# Changing a nanobody's interface with a heptose phosphatase

The target was D,D-heptose 1,7-bisphosphate phosphatase from Deltaproteobacteria: MKKTNKRAVFLDRDGTINVEVGYLARPEDFVLIDGAAEAIRLLNDAGFAVIVVSNQSGVARGYFTEEDVMKVNDKMLFELNVKGAFVDAVYYCPHHPDFGSGEYGVDCDCRKPKAGMVKKAEEEFGVSIDGSFVVGDHKGDIELGKNIGAKTVLLLSGHGAEEAEKLKAEGIVPDHTCEDLLSAVKYILGS

The starting binder was a 123-residue nanobody: QVQLQESGGGLVQAGGSLRLSCAASERSTDFHYMGWFRQAPGREREFLAQINPILDIAYYAESVKDRTTISRDNAKNTVYLEMNNLNADDTGIYFCAATRTAIYLSNGNADYWGQGTQVTVSS

This is the structural model for those sequences.
């Protein structure tokens, strides 16, 4: 694949693209957040690489399998495509250092806020972190963006309001905070 | 060259079923999606169903999902379409299609198309 040098938007999945339901395991329970497909289509039209990076500790916890994660991700791709939007790549981390057994109960390099999934995307797609964004509803998304030098957008959807309080208590300031992905994309495109 | 070969078309009585096959010239698992479209005379090509052959997960157009099944047999590099309770509006040419990428684009955005097989529904 030819490297693009495009700027990227790294998106969380749950609570950012789809409605947060806690340990989403089945494709039939996947529901897009209103405006998420339009937001992603706007990024597609503006020439950003759109890359999903998600922590899926439900695998380590034994709540679902990696195959379940892949099926839910495939449902996401289908639902976005029906609405004229697309995602360039999807990465997930199935690990957790405190939970799980065997291969999943590890302190890996891929679990956000560590940068392993972003580094893999850089290697595979040649995206530029300079001028790129990380968008999500969790503290770990903001920390990821800070760790890699990307701009950070916290969404108040999903867990974002609670996570905003945690960030404030730790003195970590997102570059922008807004209600949902569509608002975040309007901010990104205005930058 | 990738070739997709449809079979199983022909004349069907109203209320009956169609069962179509699409055999690929390479491994079905080399595609991200394989699927089915149809085209009635004078109308645009219409998406019916697609399947991810690796994950064995199927997706359907809302208008036909209650009477349609797509399935795959990776050992034969083949996907199947079954549609029940046919009516005259189901008459048309049925096309197999495939994509290599994770991006699914409906209405003619597939990377590969079969030649199509005619299905005619009579009263």
């Amino acid at each position: 694949m030819k490297k693009t040098n495009k700027r990227a938007v790294f998106l969380d999945r749950d609570g950012t693209i789809n409605v947060e339901v806690g340990y989403l395991a089945r494709p039939e329970d996947f529901v897009l957040i209103d405006g998420a497909a339009e937001a992603i289509r706007l990024l597609n039209d503006a020439g950003f690489a759109v890359i999903v990076v998600s922590n899926q500790s439900g695998v380590a916890r034994g709540y679902f399998t990696e195959e379940d994660v892949m099926k839910v991700n495939d449902k996401m791709l289908f639902e976005l495509n029906v609405k004229g939007a697309f995602v360039d790549a999807v990465y997930y981390c199935p690990h957790h250092p405190d939970f799980g057994s065997g291969e999943y109960g590890v302190d890996c390099d891929c679990r956000k806020p560590k940068a392993g999934m972003v580094k893999k995307a850089e290697e595979e797609f040649g995206v530029s972190i300079d001028g790129s964004f990380v968008v999500g509803d969790h503290k770990g998304d903001i920390e990821l963006g800070k760790n890699i030098g990307a701009k950070t957008v916290l969404l108040l959807s999903g867990h974002g309001a609670e996570e905003a309080e945690k960030l404030k208590a730790e003195g970590i300031v997102p570059d922008h905070t807004c209600e949902d992905l569509l608002s975040a994309v309007k901010y990104i495109l205005g930058s | 060259q990738v070739q997709l070969q449809e079979s199983g078309g022909g004349l069907v009585q109203a209320g009956g079923s169609l069962r179509l096959s699409c055999a690929a010239s390479e491994r079905s698992t080399d595609f991200h999606y394989m699927g089915w479209f149809r085209q009635a005379p004078g109308r645009e090509r219409e998406f019916l169903a697609q399947i991810n052959p690796i994950l064995d997960i199927a997706y359907y157009a809302e208008s036909v999902k209650d009477r349609t099944t797509i399935s795959r047999d990776n050992a034969k590099n083949t996907v199947y379409l079954e549609m029940n309770n046919l009516n005259a509006d189901d008459t048309g040419i049925y096309f197999c299609a495939a994509t290599r990428t994770a991006i699914y684009l409906s209405n003619g955005n597939a990377d590969y198309w079969g030649q199509g097989t005619q299905v005619t529904v009579s009263s």

The starting site centered on a target helix bearing the nonpolar M70, L77 and F78, the acidic D74 and the polar N81, followed by a loop containing F86. All three binder loops, CDR1, CDR2 and CDR3, made contact. Numbering is sequential along each chain and follows no antibody scheme.

No binder was made or assayed, so all structures and outcomes here are computed. Each trial changed the best design so far, called the parent.

## The helix around target D74

Trial 1 made Y33K+Q50F+L55N in the binder. Y33 had hydrogen-bonded to target D74, Q50 had rested on target F78, and L55 had covered target M70, K71 and D74. Per the model, the combination probably lowered affinity, and it was dropped. The variant could not be placed reliably, so its contacts offered no explanation.

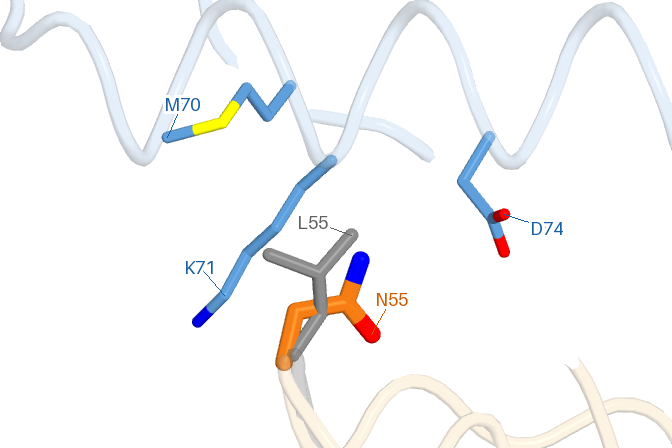
L55N overlaid on the parent's pose, with the old side chain gray, the new one orange, and target M70, K71 and D74 blue. Dashes in these pictures mark polar contacts in a single prediction; only those that persist from model to model count as bonds in the text.

Trial 2 made L55R alone, replacing the CDR2 leucine that lay against target M70, K71 and D74. This change was predicted to disfavor binding, and leucine stayed. No dependable pose emerged, but a long, charged side chain may have suited that patch less well than a compact, nonpolar one.

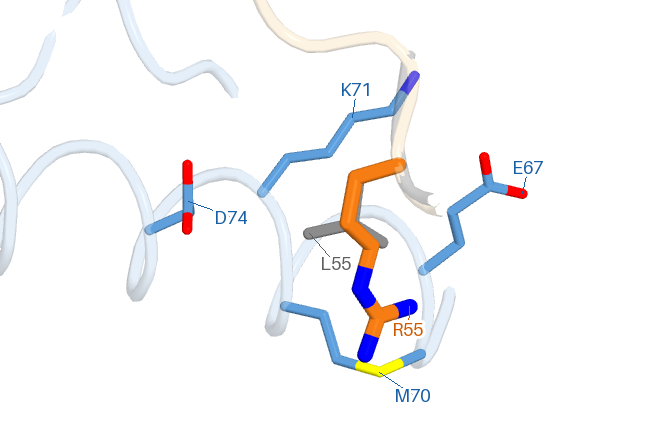
L55R overlaid on the parent's pose, beside target E67, M70, K71 and D74.

Trial 3 made Y33K+L55W+Y59W. All three old residues had touched target D74, and Y59 in CDR2 had hydrogen-bonded to its side chain and the nearby backbone while reaching target K75 and F78. With these changes in place, the binder was expected to bind more loosely, so the parent stood. The new pose was uncertain, and the effect of the lysine could not be separated from that of the tryptophans.

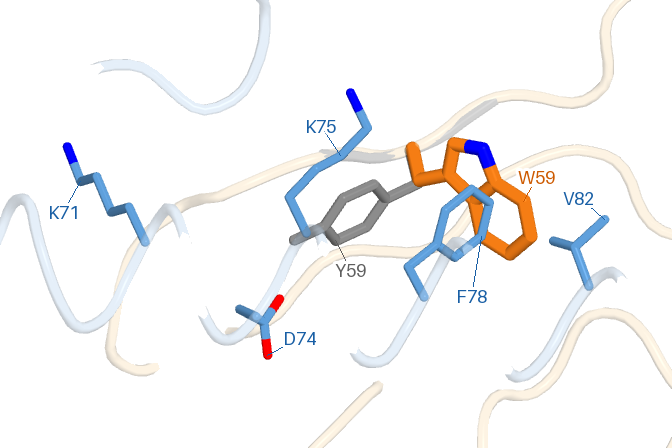
Y59W overlaid on the parent's pose, near target D74, K75 and F78.

Trial 4 made I57R+Y59F+Y104A. Besides Y59's contacts with the helix, I57 in CDR2 had touched target P27, and Y104 in CDR3 had met target N81 through packing and a backbone hydrogen bond. Predicted binding went down, and the changes were discarded. Without a trustworthy pose, the added charge, missing hydroxyl and lost ring all remained possible causes.

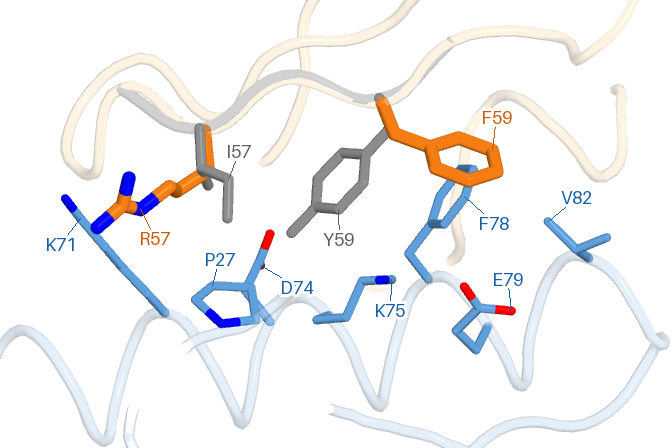
Y59F+I57R overlaid on the parent's pose, near target P27, D74, K75 and F78.

Trial 5 made Y33F+Y59F+Y104F, removing the hydroxyls from the tyrosines against target D74 and N81. Introducing these changes lowered the computed affinity, so they were not kept. Lost hydrogen bonds to target D74 might have contributed, although the complex was too uncertain to confirm this.

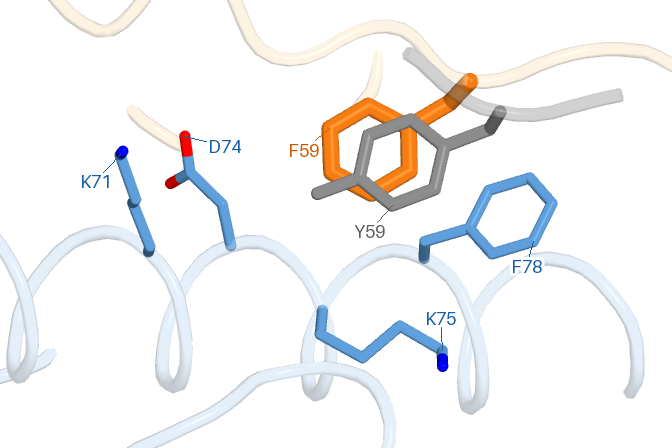
Y59F beside target K71, D74, K75 and F78.

## The helix and its adjoining loop

Trial 6 made L55F+Y59L+I103F. L55 and Y59 had lain along the target helix, while I103 in CDR3 had touched target F86. In the model, the set probably impaired binding, and the parent remained. No clear arrangement emerged to show which of the reshaped side chains mattered.

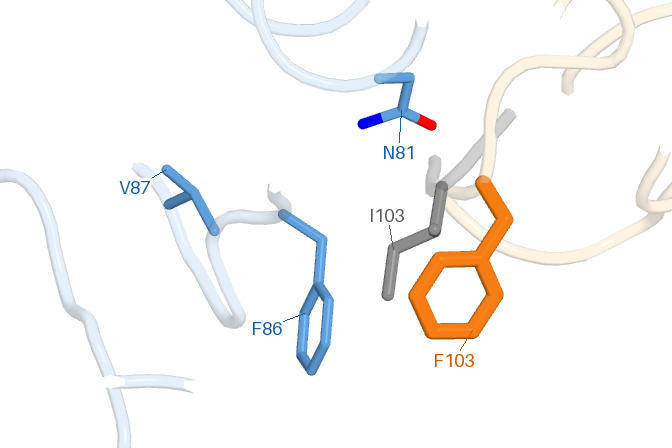
I103F overlaid on the parent's pose, beside target N81, F86 and V87.

Trial 7 made A102Q at a CDR3 alanine that had only grazed target L77 and N81. Per the model, A102Q probably lowered affinity, and it was set aside. Its contacts were unresolved, but a polar amide may have been a poor neighbor for the nonpolar target L77.

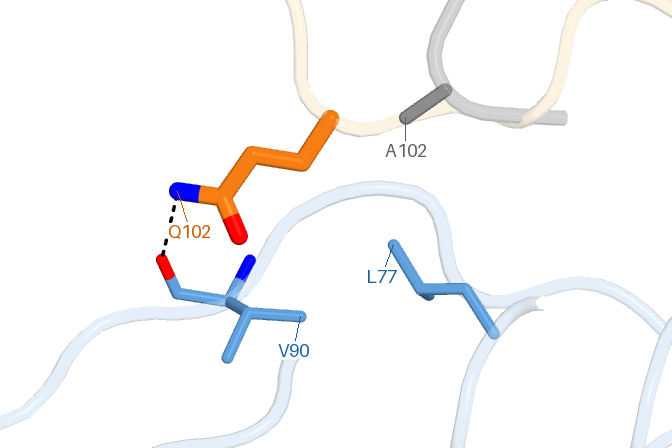
A102Q beside target L77 and V90.

Trial 8 made Y33A, trimming the CDR1 tyrosine that had both leaned on and hydrogen-bonded to target D74. This change disfavored modelled binding, so tyrosine was retained. The variant had no reliable placement; presumably a methyl group could not replace the ring and its hydroxyl.

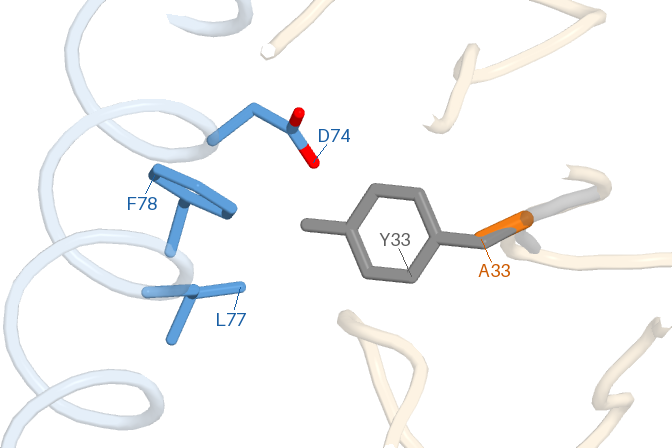
Y33A overlaid on the parent's pose, beside target D74, L77 and F78.

Trial 9 made Y59H, putting a smaller ring where tyrosine had hydrogen-bonded to the helix and covered target D74, K75 and F78. With histidine there, the binder was predicted to bind more tightly, and it became the parent.

The pose shifted, leaving H59 without a consistent partner. Binder H32 and Y33 lost their hydrogen bonds to target D74. Meanwhile, binder I54 reached target M70, binder I103 met target D88, and the backbones of binder A102 and target D88 formed a hydrogen bond. Histidine's own contacts did not explain the gain, which may have come from this repositioning.

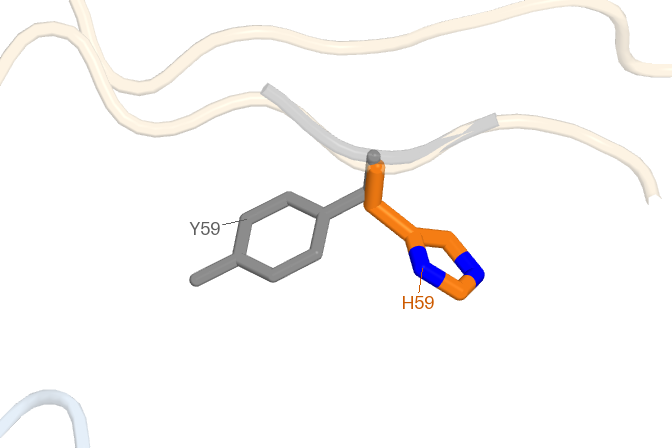
Y59H, with the previous binder overlaid on the new pose and no target residue near enough to draw.

Trial 10 made I103T where isoleucine now lay against target F86 and D88. Predicted binding went down sharply, and the Y59H parent stood. No convincing pose was found. This parent may have relied on nonpolar packing that the smaller, more polar threonine could not supply.

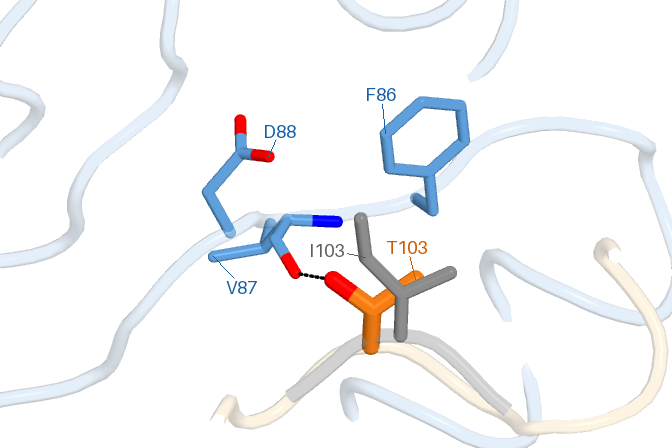
I103T beside target F86, V87 and D88.

Trial 11 made Y104W, enlarging the ring that had rested on target N81. Introducing tryptophan raised the predicted affinity, and the change was carried forward with Y59H. W104 kept that contact and also reached target F78, suggesting that its broader ring covered more of the helix.

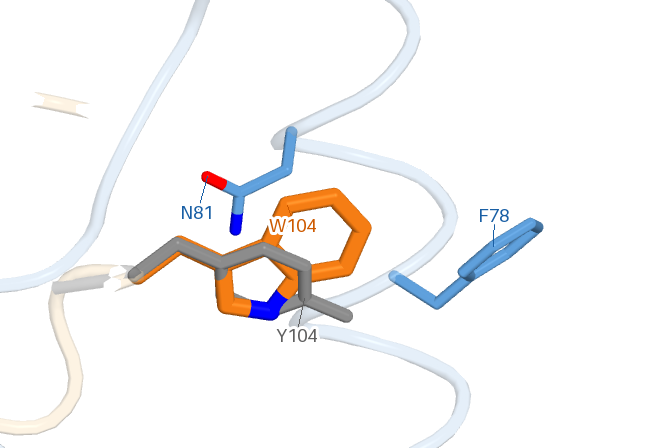
Y104W beside target F78 and N81.

Trial 12 made L55F at the leucine against target M70, K71 and D74. According to the model, L55F probably impaired binding severely, so it was dropped. Its placement was unresolved. Because phenylalanine is also nonpolar, size or shape was the likelier difficulty.

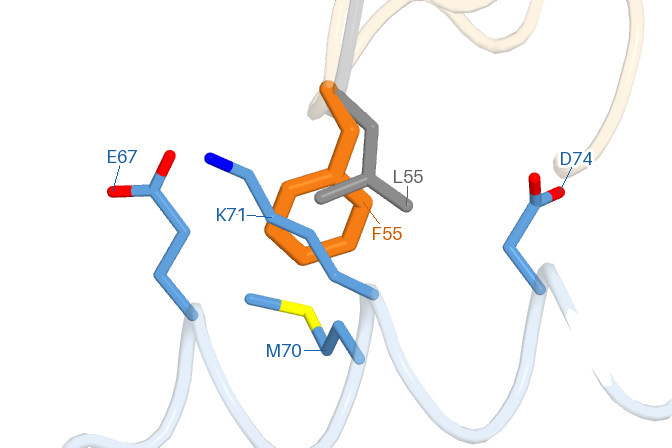
L55F overlaid on the parent's pose, beside target E67, M70, K71 and D74.

## CDR3 and the surface around target D88

Trial 13 made T101R+A102M+I103T. T101 had touched target F125, A102 had met target L77 and the D88 backbone, and I103 had lain on target F86 and D88. Per the model, the combination probably boosted affinity greatly, and it became the parent.

R101 stayed against target F125 and hydrogen-bonded to the target D88 backbone. M102 settled among target N73, D74, L77 and V90, pairing its backbone with that of V90. T103 hydrogen-bonded to the target V87 backbone while still touching D88. Elsewhere, binder Y33 regained its bond to target D74 and reached L77, binder L55 traded target D74 for E67, and binder N107 lost a bond to target N81.

Methionine plausibly filled space between helix and strand while its neighbors satisfied backbone groups, but no single change could be credited. I103T had fared badly alone, so its effect apparently depended on its surroundings.

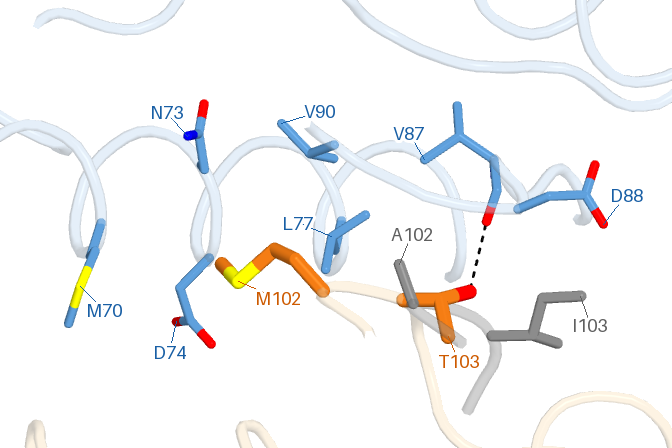
A102M+I103T among target N73, D74, L77, V87, D88 and V90.

Trial 14 made M102H+W104L+N109R. M102 had bridged the target helix and V90, W104 had covered target L77, F78 and N81 with a hydrogen bond to the last, and N109 had only brushed target F86 and D88. These changes strongly disfavored predicted binding and were rejected.

H102 retained only packing against target V90, and L104 lost target F78 and the hydrogen bond. R109 touched target F86 but approached the positively charged target K6, while binder R101 lost its backbone bond. Reduced packing and charge repulsion may have outweighed new contacts from binder S106 and N107 to target N81 and F86.

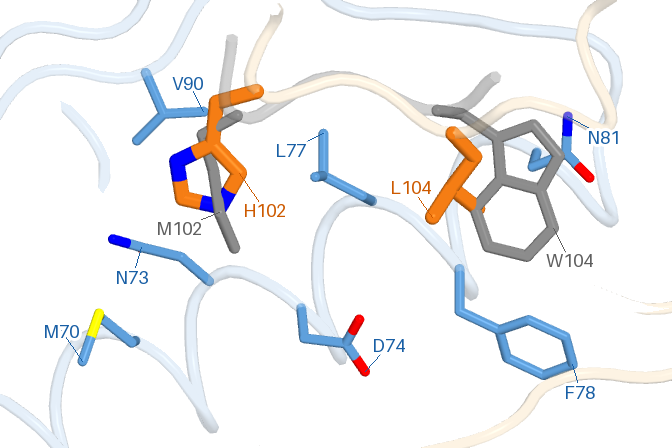
M102H+W104L near target D74, L77, F78, N81 and V90.

Trial 15 made R101Y, replacing the arginine that had engaged target F125 and the D88 backbone. With tyrosine there, the binder was predicted to bind far more loosely, so arginine stayed. Y101 lay against target E124 and F125 without the hydrogen bond. Binder M102 exchanged target L77 for M70, and binder N107 reached target F86. The added packing apparently could not replace arginine's long reach to the backbone.

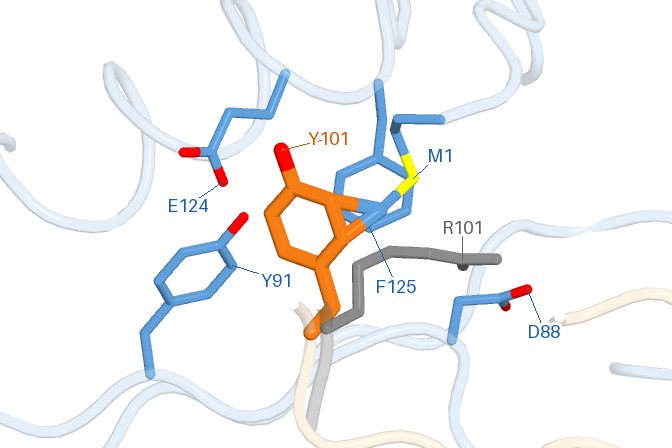
R101Y near target D88, Y91, E124 and F125.

## The whole interface

The best design came from trial 13 and carried Y59H+T101R+A102M+I103T+Y104W. It had a confidently modelled interface and was predicted to bind far better than the start.

Its sequence was: QVQLQESGGGLVQAGGSLRLSCAASERSTDFHYMGWFRQAPGREREFLAQINPILDIAHYAESVKDRTTISRDNAKNTVYLEMNNLNADDTGIYFCAATRRMTWLSNGNADYWGQGTQVTVSS

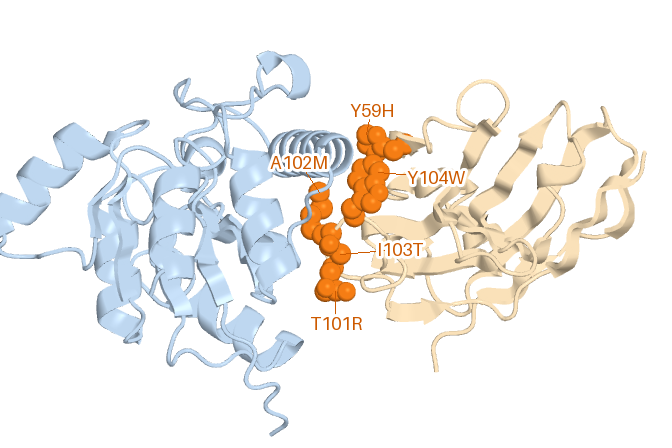
The final complex, with the target pale blue, the binder pale orange and the changed side chains as orange spheres.

The predictions favored a CDR3 that combined packing with hydrogen bonds to the target backbone. That meant a long hydrogen-bond donor, R101, toward target D88; a flexible nonpolar side chain, M102, between target L77 and V90; and a broad aromatic ring, W104, over target F78 and N81. The small, polar T103 bonded to target V87, but was favored only in the company of these residues.

Along the helix, the predictions favored keeping Y33 against target D74 and L77, and the compact L55 against target E67, M70 and K71, with binder I54 alongside. They also preferred histidine at binder position 59, which in the final complex hydrogen-bonded to target D74 and touched F78.

Single changes argued against arginine or phenylalanine at binder position 55, alanine at 33, tyrosine at 101, glutamine at 102 and threonine at 103 on its own. Shrinking W104 and placing positive charge near target K6 were also suspect, although they were tried only in combination.